# Side-chain chemistry at a nanobody interface with a UPF0250 protein

The site on UPF0250 protein EYN54_08210, from Methylococcales, posed a mixed chemical problem. It combined largely nonpolar strand residues with a partly polar helix and charged loops, so a binder had to cover hydrocarbon without leaving buried polar groups unpaired. All structures and binding outcomes described here were computed, and none was measured.

Target sequence: MTEHTSLLDFPCSFALKVVGHSSPTLKDTVLTIIQNHVAEIDKSTVKSRPSKNGKYTALTVTIVATSQVQLDAIYHDLTDCDAIVMAL

Starting nanobody (VHH): QVQLQESGGGVVGPGGSLRLACAFSGRNYRQKSAAWFRQTPGEERDFVAAINVANGIISYGDFVEGRFTITRDNAKNTVNLQMNFLKPEDTADYYCAALVIDENLFHFGYWGQGTQVTVSS

Folding the sequences together gives this model.
Amino acid sequence: MTEHTSLLDFPCSFALKVVGHSSPTLKDTVLTIIQNHVAEIDKSTVKSRPSKNGKYTALTVTIVATSQVQLDAIYHDLTDCDAIVMAL
Amino acid sequence: QVQLQESGGGVVGPGGSLRLACAFSGRNYRQKSAAWFRQTPGEERDFVAAINVANGIISYGDFVEGRFTITRDNAKNTVNLQMNFLKPEDTADYYCAALVIDENLFHFGYWGQGTQVTVSS
């Protein structure tokens, strides 16, 4: 019996976009959060782009998403993190 | 269904002001966070401003330099960007974005269609 309806066809490639406060630890913090819910991340595909004056960093982390519940857990943890300004 | 609709773009001279609005509609959805981004052709979208709806924390992109103000109007269900002292380098397409939650606590990211801001001498 299914209690949830998904809008995506899982498994799928999903690009998580995160804007955070720049720091030496931001990328590792974001990846640690995501890895709690995803078995493997190819770290070579992580895109990182600092803002012009370096105050913020935009990260794109591509994962293989396996369910809507998995994505929701990731979003919940990202939005609870003080270092993260926005996750999409 | 969720919709984000930007308005308020236009053409203005240097030093001028514009007020952008992002109207959110989505029965049984609520915003968790909202933001403005901007984009010039051939480039990625740059962060302009964000508001965390739950705690009211506001963040501004480093090029904003105190010139822009993001606000949320609960009565109109809009997220607004007041832009003052506009410069030619502020010329871009401005996009509203939101992370929303449905009644089942499912998260979805949405983008608006964009509104053009042109600052010309």

Residues are numbered sequentially along each chain, without an antibody scheme. Initially, the binder's Phe37, Phe47, Ala97 and Trp111 covered target strand residues including Val19, Val85 and Leu88, while CDR3 and Lys32 met the helix spanning Gln68 to Thr79. A script chose each trial's mutations and applied them to the running best, at first the starting design.

## Trial 1: S59F/L105G

The S59F/L105G variant was predicted to bind far less tightly than the running best. In CDR2, Ser59 had rested against the target's Tyr56 and Val85. Phe59 left Val85 and reached Val19, Arg49, Ser51 and Ala58, but in a different pose, suggesting that the original arrangement could not accommodate the ring. CDR3 position 105 still only grazed target Asp72.

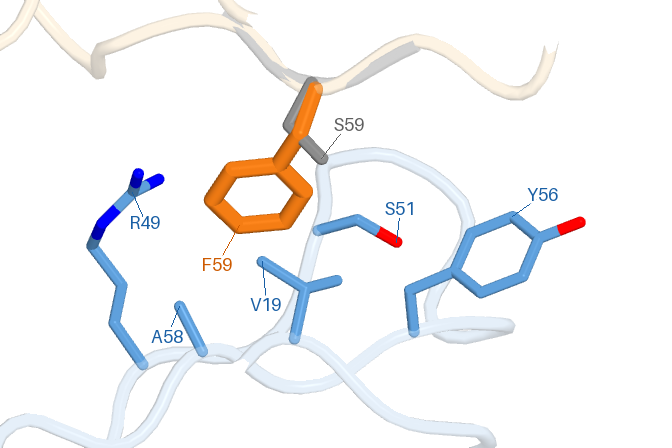
S59F with target Val19, Arg49, Ser51, Tyr56 and Ala58, the old binder laid onto the new pose (old side chain gray, new orange, target residues blue). The close-ups each come from a single predicted structure, whose polar contacts are dashed; the text follows the consensus of the predictions, so the two can differ.

## Trial 2: A35V/S59A

After A35V/S59A, predicted affinity fell sharply, and no reliable pose emerged. Valine may have crowded target Met86, against which CDR1's Ala35 had packed, while Ala59 lacked serine's hydroxyl. The two effects could not be separated.

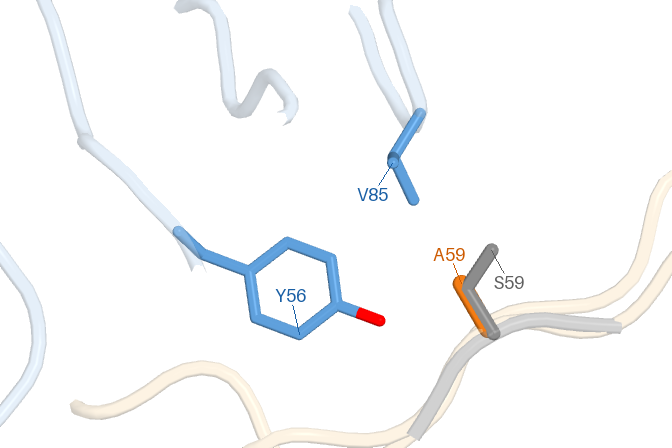
S59A laid onto the earlier pose, with target Tyr56 and Val85.

## Trial 3: L105I/F108E

The modelled effect of L105I/F108E was to weaken binding greatly, leaving its geometry uncertain. These CDR3 positions had only brushed the target's Asp72 and Gln68, respectively, so lost contacts offered little explanation.

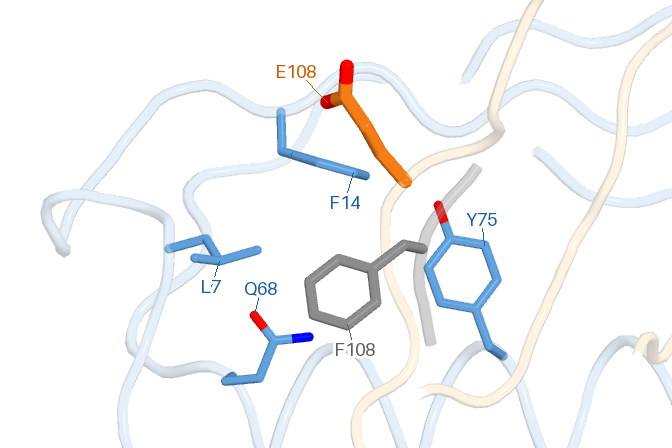
F108E laid onto the earlier pose, with target Leu7, Phe14, Gln68 and Tyr75.

## Trial 4: A98V/F108W

The A98V/F108W variant was expected to bind much more weakly and could not be placed reliably. Ala98, in CDR3, had lain at the fringe of target Met86 and Leu88. Both mutations added bulk, which may have disturbed the loop.

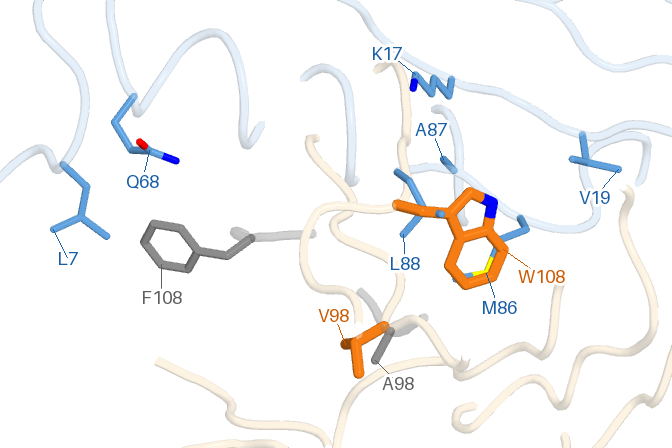
A98V/F108W laid onto the earlier pose, with target Leu7, Lys17, Val19, Gln68, Met86, Ala87 and Leu88.

## Trial 5: S33L/N104G

Computed affinity after S33L/N104G was greatly reduced, again without a dependable pose. CDR1's Ser33 had packed against target Met86, and CDR3's Asn104 had skimmed His4. A poorly fitting branched leucine or a more flexible loop could have been responsible.

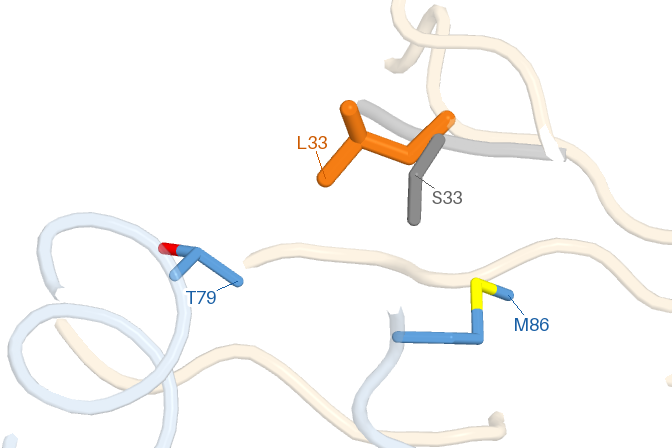
S33L laid onto the earlier pose, with target Thr79 and Met86.

## Trial 6: L99R/F106W

L99R/F106W substantially weakened predicted binding. Within CDR3, Arg99 kept leucine's contact with target Tyr75 and added a hydrogen bond to the Ala87 backbone, while Trp106 retained Gln68 but lost Asp72. The binder also lost hydrogen bonds from Lys32 to Thr79 and from His107 to Asp72, suggesting a poorer fit along the helix.

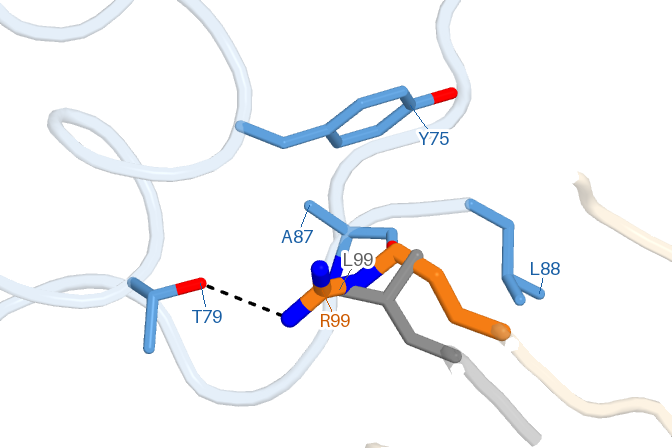
L99R with target Tyr75, Thr79, Ala87 and Leu88.

## Trial 7: S59G/L99I

The S59G/L99I variant was predicted to bind far less tightly, with no trustworthy pose. Glycine removed the side chain that had met target Tyr56 and Val85, and isoleucine moved the branch point of the residue facing Tyr75. Either might have spoiled the packing.

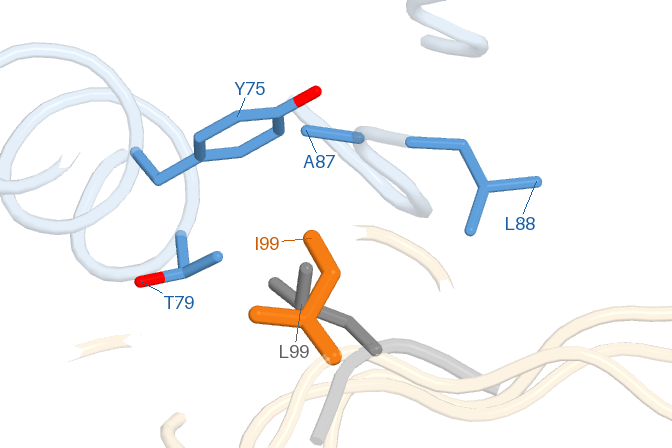
L99I with target Tyr75, Thr79, Ala87 and Leu88.

## Trial 8: S33A/S59K

Modelled affinity dropped steeply after S33A/S59K. Ala33 preserved the contact with target Met86, whereas Lys59 kept Val85 but exchanged Tyr56 for His21. The binder's Trp111 gained target Lys17, and its Lys32 stopped packing against Thr79. Every replacement of Ser59 had now accompanied a large predicted loss, though always alongside another mutation.

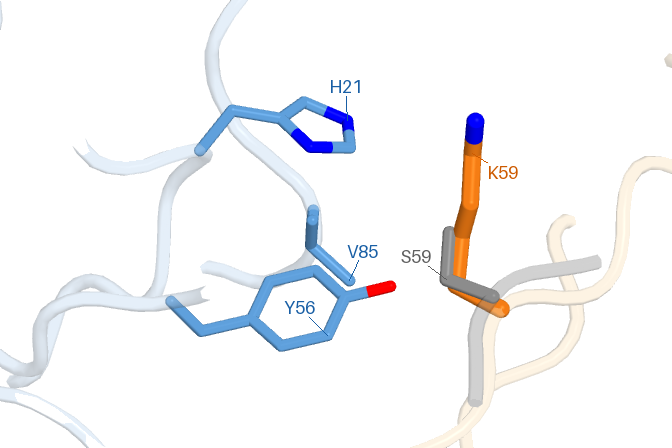
S59K with target His21, Tyr56 and Val85.

## Trial 9: F106I/H107F

The computed effect of F106I/H107F was to reduce binding. Ile106 kept target Gln68 but not Asp72. Phe107 added packing against His76 but, unlike histidine, could offer Asp72 no side-chain hydrogen bond, and its backbone bond to Gln68 disappeared. The binder's Lys32 also released Thr79, which may have contributed.

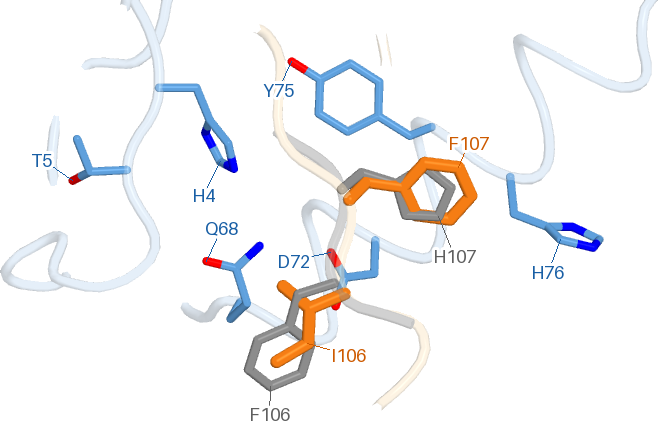
F106I/H107F with target His4, Thr5, Gln68, Asp72, Tyr75 and His76.

## Trial 10: L105I/F108Y

The L105I/F108Y variant was expected to bind much less tightly. Ile105 remained peripheral, but the formerly marginal position 108 now packed against target Phe14, Leu71 and Tyr75 and hydrogen-bonded to Gln68 and Asp72. The pose shifted, separating the binder's Lys32 from Thr79 and its Ala97 from Leu88. These losses apparently outweighed the local gains.

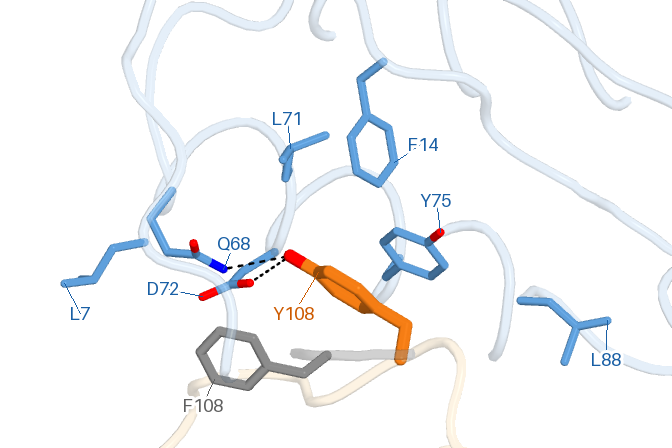
F108Y with target Leu7, Phe14, Gln68, Leu71, Asp72, Tyr75 and Leu88.

## Trial 11: F106V/F108R

Predicted affinity improved after F106V/F108R, and this variant became the running best. Val106 kept target Gln68 and traded Asp72 for His4. Arg108, long and able to donate hydrogen bonds, packed against Leu7 and bonded to the Thr5 backbone. Together they plausibly helped by engaging the target's N-terminal segment.

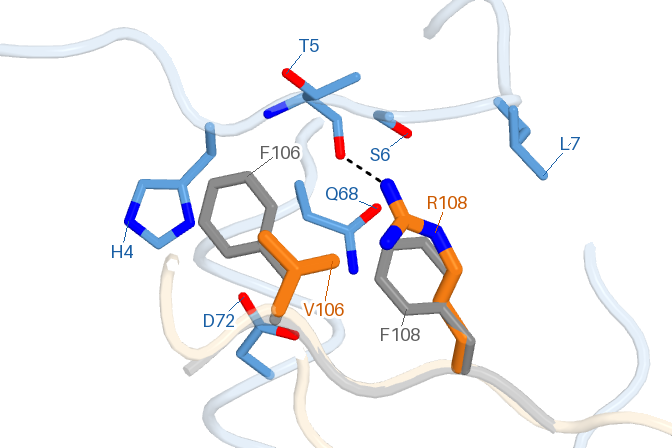
F106V/F108R with target His4, Thr5, Ser6, Leu7, Gln68 and Asp72.

## Trial 12: N52Y/R108I

N52Y/R108I weakened modelled binding relative to the new running best. In CDR2, Asn52 had scarcely reached target Thr79, whereas Tyr52 packed against Val85 and bonded to its backbone. Ile108, however, made no stable contact, and Ser59 lost target Tyr56. Losing arginine's hold on Thr5 and Leu7 was a likely cost.

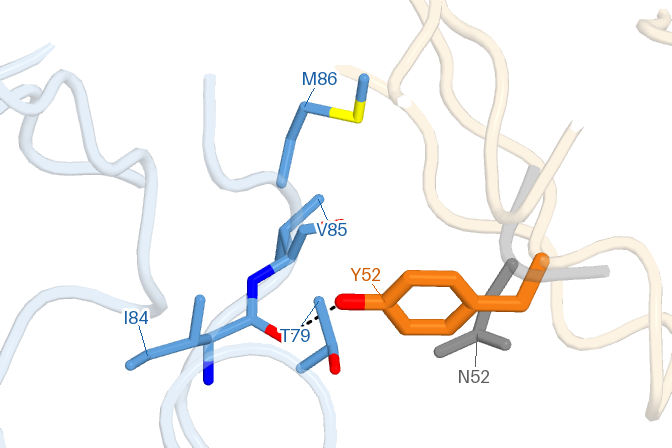
N52Y with target Thr79, Ile84, Val85 and Met86.

## Trial 13: S33Q/N52R

The S33Q/N52R variant was predicted to bind more tightly and was carried forward. Gln33 kept target Met86, added Thr79 and hydrogen-bonded to the Ala87 backbone. Arg52 bonded to the backbone of Thr79, Cys81 and Ile84, where the helix gave way to a loop. Such turns often expose carbonyls suited to a guanidinium group. The new bonds apparently outweighed lost packing of binder Phe37 against Leu88 and of Ser59 against Tyr56.

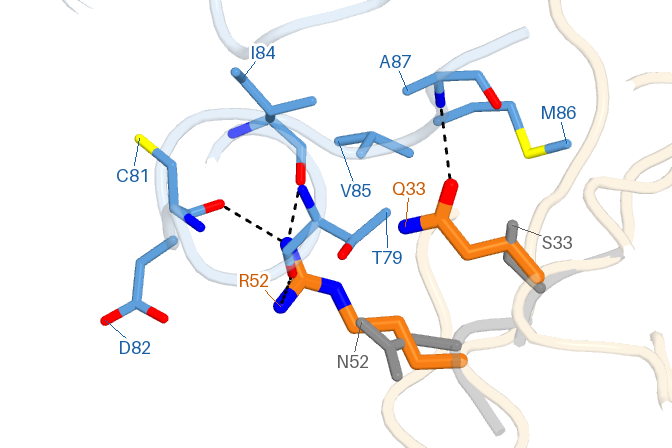
S33Q/N52R with target Thr79, Cys81, Asp82, Ile84, Val85, Met86 and Ala87.

## Trial 14: N55T/H107Y

Computed affinity after N55T/H107Y was about the same, so the running best stood. CDR2 position 55 made no lasting contact before or after. Tyr107 lost histidine's side-chain bond to target Asp72 but packed against and bonded to His76, perhaps an even exchange.

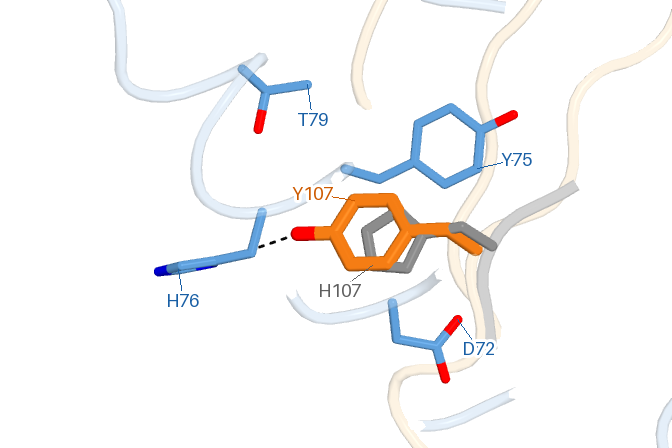
H107Y with target Asp72, Tyr75, His76 and Thr79.

## Trial 15: A50L/L99S

The predicted effect of A50L/L99S was a severe loss of binding, with no credible pose. Leu50 added bulk in CDR2 where alanine had just reached target Val85, and Ser99 removed most of the hydrocarbon facing Tyr75. Crowding, a cavity or both may have resulted.

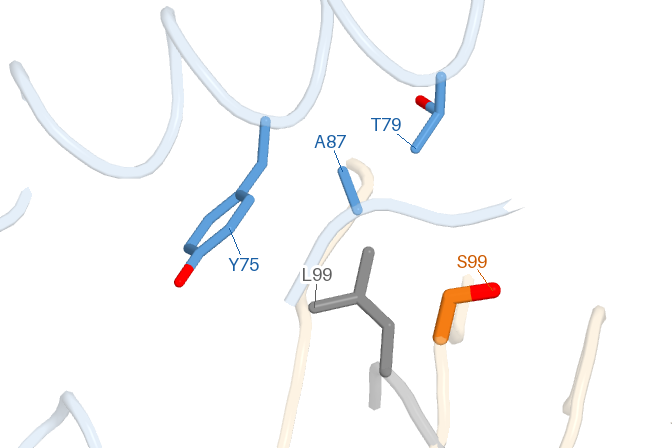
L99S with target Tyr75, Thr79 and Ala87.

## Trial 16: L105G/H107Y

The L105G/H107Y variant was expected to bind about as well as the running best, which was retained. Gly105 remained marginal to target Asp72. Tyr107 kept its backbone bond to Asp72 and packed against Asp72, Tyr75 and His76 without a side-chain hydrogen bond, suggesting that such a bond was dispensable. Glycine's tolerance here also pointed to S59F as the likelier liability in the first trial.

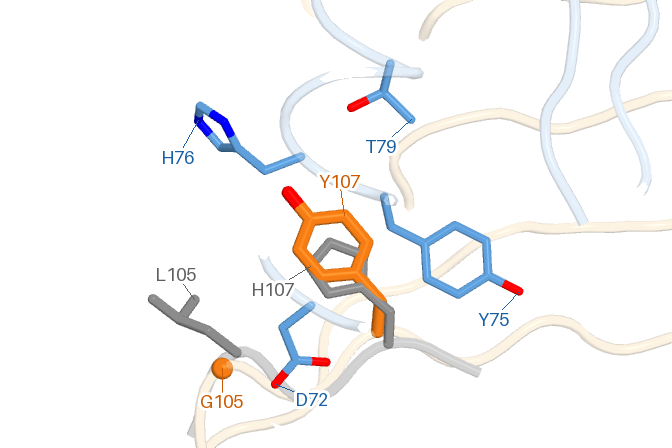
L105G/H107Y with target Asp72, Tyr75, His76 and Thr79.

## Trial 17: K32V/N104G

Modelled affinity fell markedly after K32V/N104G. The short, nonpolar Val32 lost lysine's packing and hydrogen bond with target Thr79, and Gly104 lost those that Asn104 had by now formed with His4. The pose shifted, breaking the bonds from binder Gln33 to Ala87 and from Arg52 to Cys81. Either original side chain may have steadied the interface.

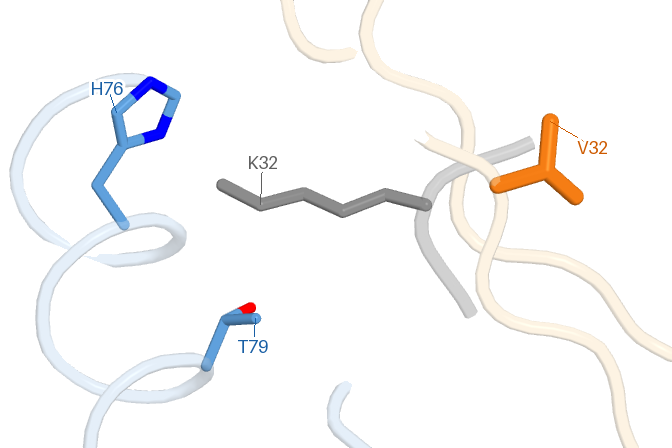
K32V with target His76 and Thr79.

## The design and its site

The best design carried S33Q/N52R/F106V/F108R. It was predicted to bind better than the starting nanobody, with a confidently modelled interface.

Final sequence: QVQLQESGGGVVGPGGSLRLACAFSGRNYRQKQAAWFRQTPGEERDFVAAIRVANGIISYGDFVEGRFTITRDNAKNTVNLQMNFLKPEDTADYYCAALVIDENLVHRGYWGQGTQVTVSS

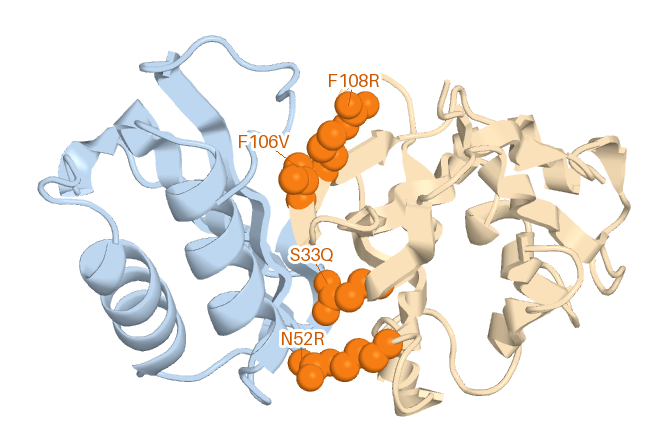
The final complex, with the target pale blue, the binder pale orange and side chains differing from the start as orange spheres.

The predictions favored a nonpolar core bordered by hydrogen bonds. The binder's Phe37, Phe47, Ala35, Ala97 and Trp111 covered target Val19, Val85, Met86 and Leu88. At the edge, binder Glu44 formed a salt bridge with Arg49, and Asp62 bonded to the Ser51–Lys55 loop.

Around target Thr79 and the backbone following it, the models preferred long hydrogen-bond donors: Lys32, Gln33 and Arg52. Along the helix they favored leucine at binder position 99 and accepted histidine or tyrosine at 107. Val106 with Arg108 suited the N-terminal segment, although Arg108's contacts were not evident in the final model.

Because mutations came in pairs, individual preferences remained inferences. The predictions argued against replacing Ser59 or Leu99, enlarging Ala35, Ala50 or Ala98, and placing glycine at 104. They also disfavored new contacts gained at the price of a displaced pose or of Lys32's hold on target Thr79.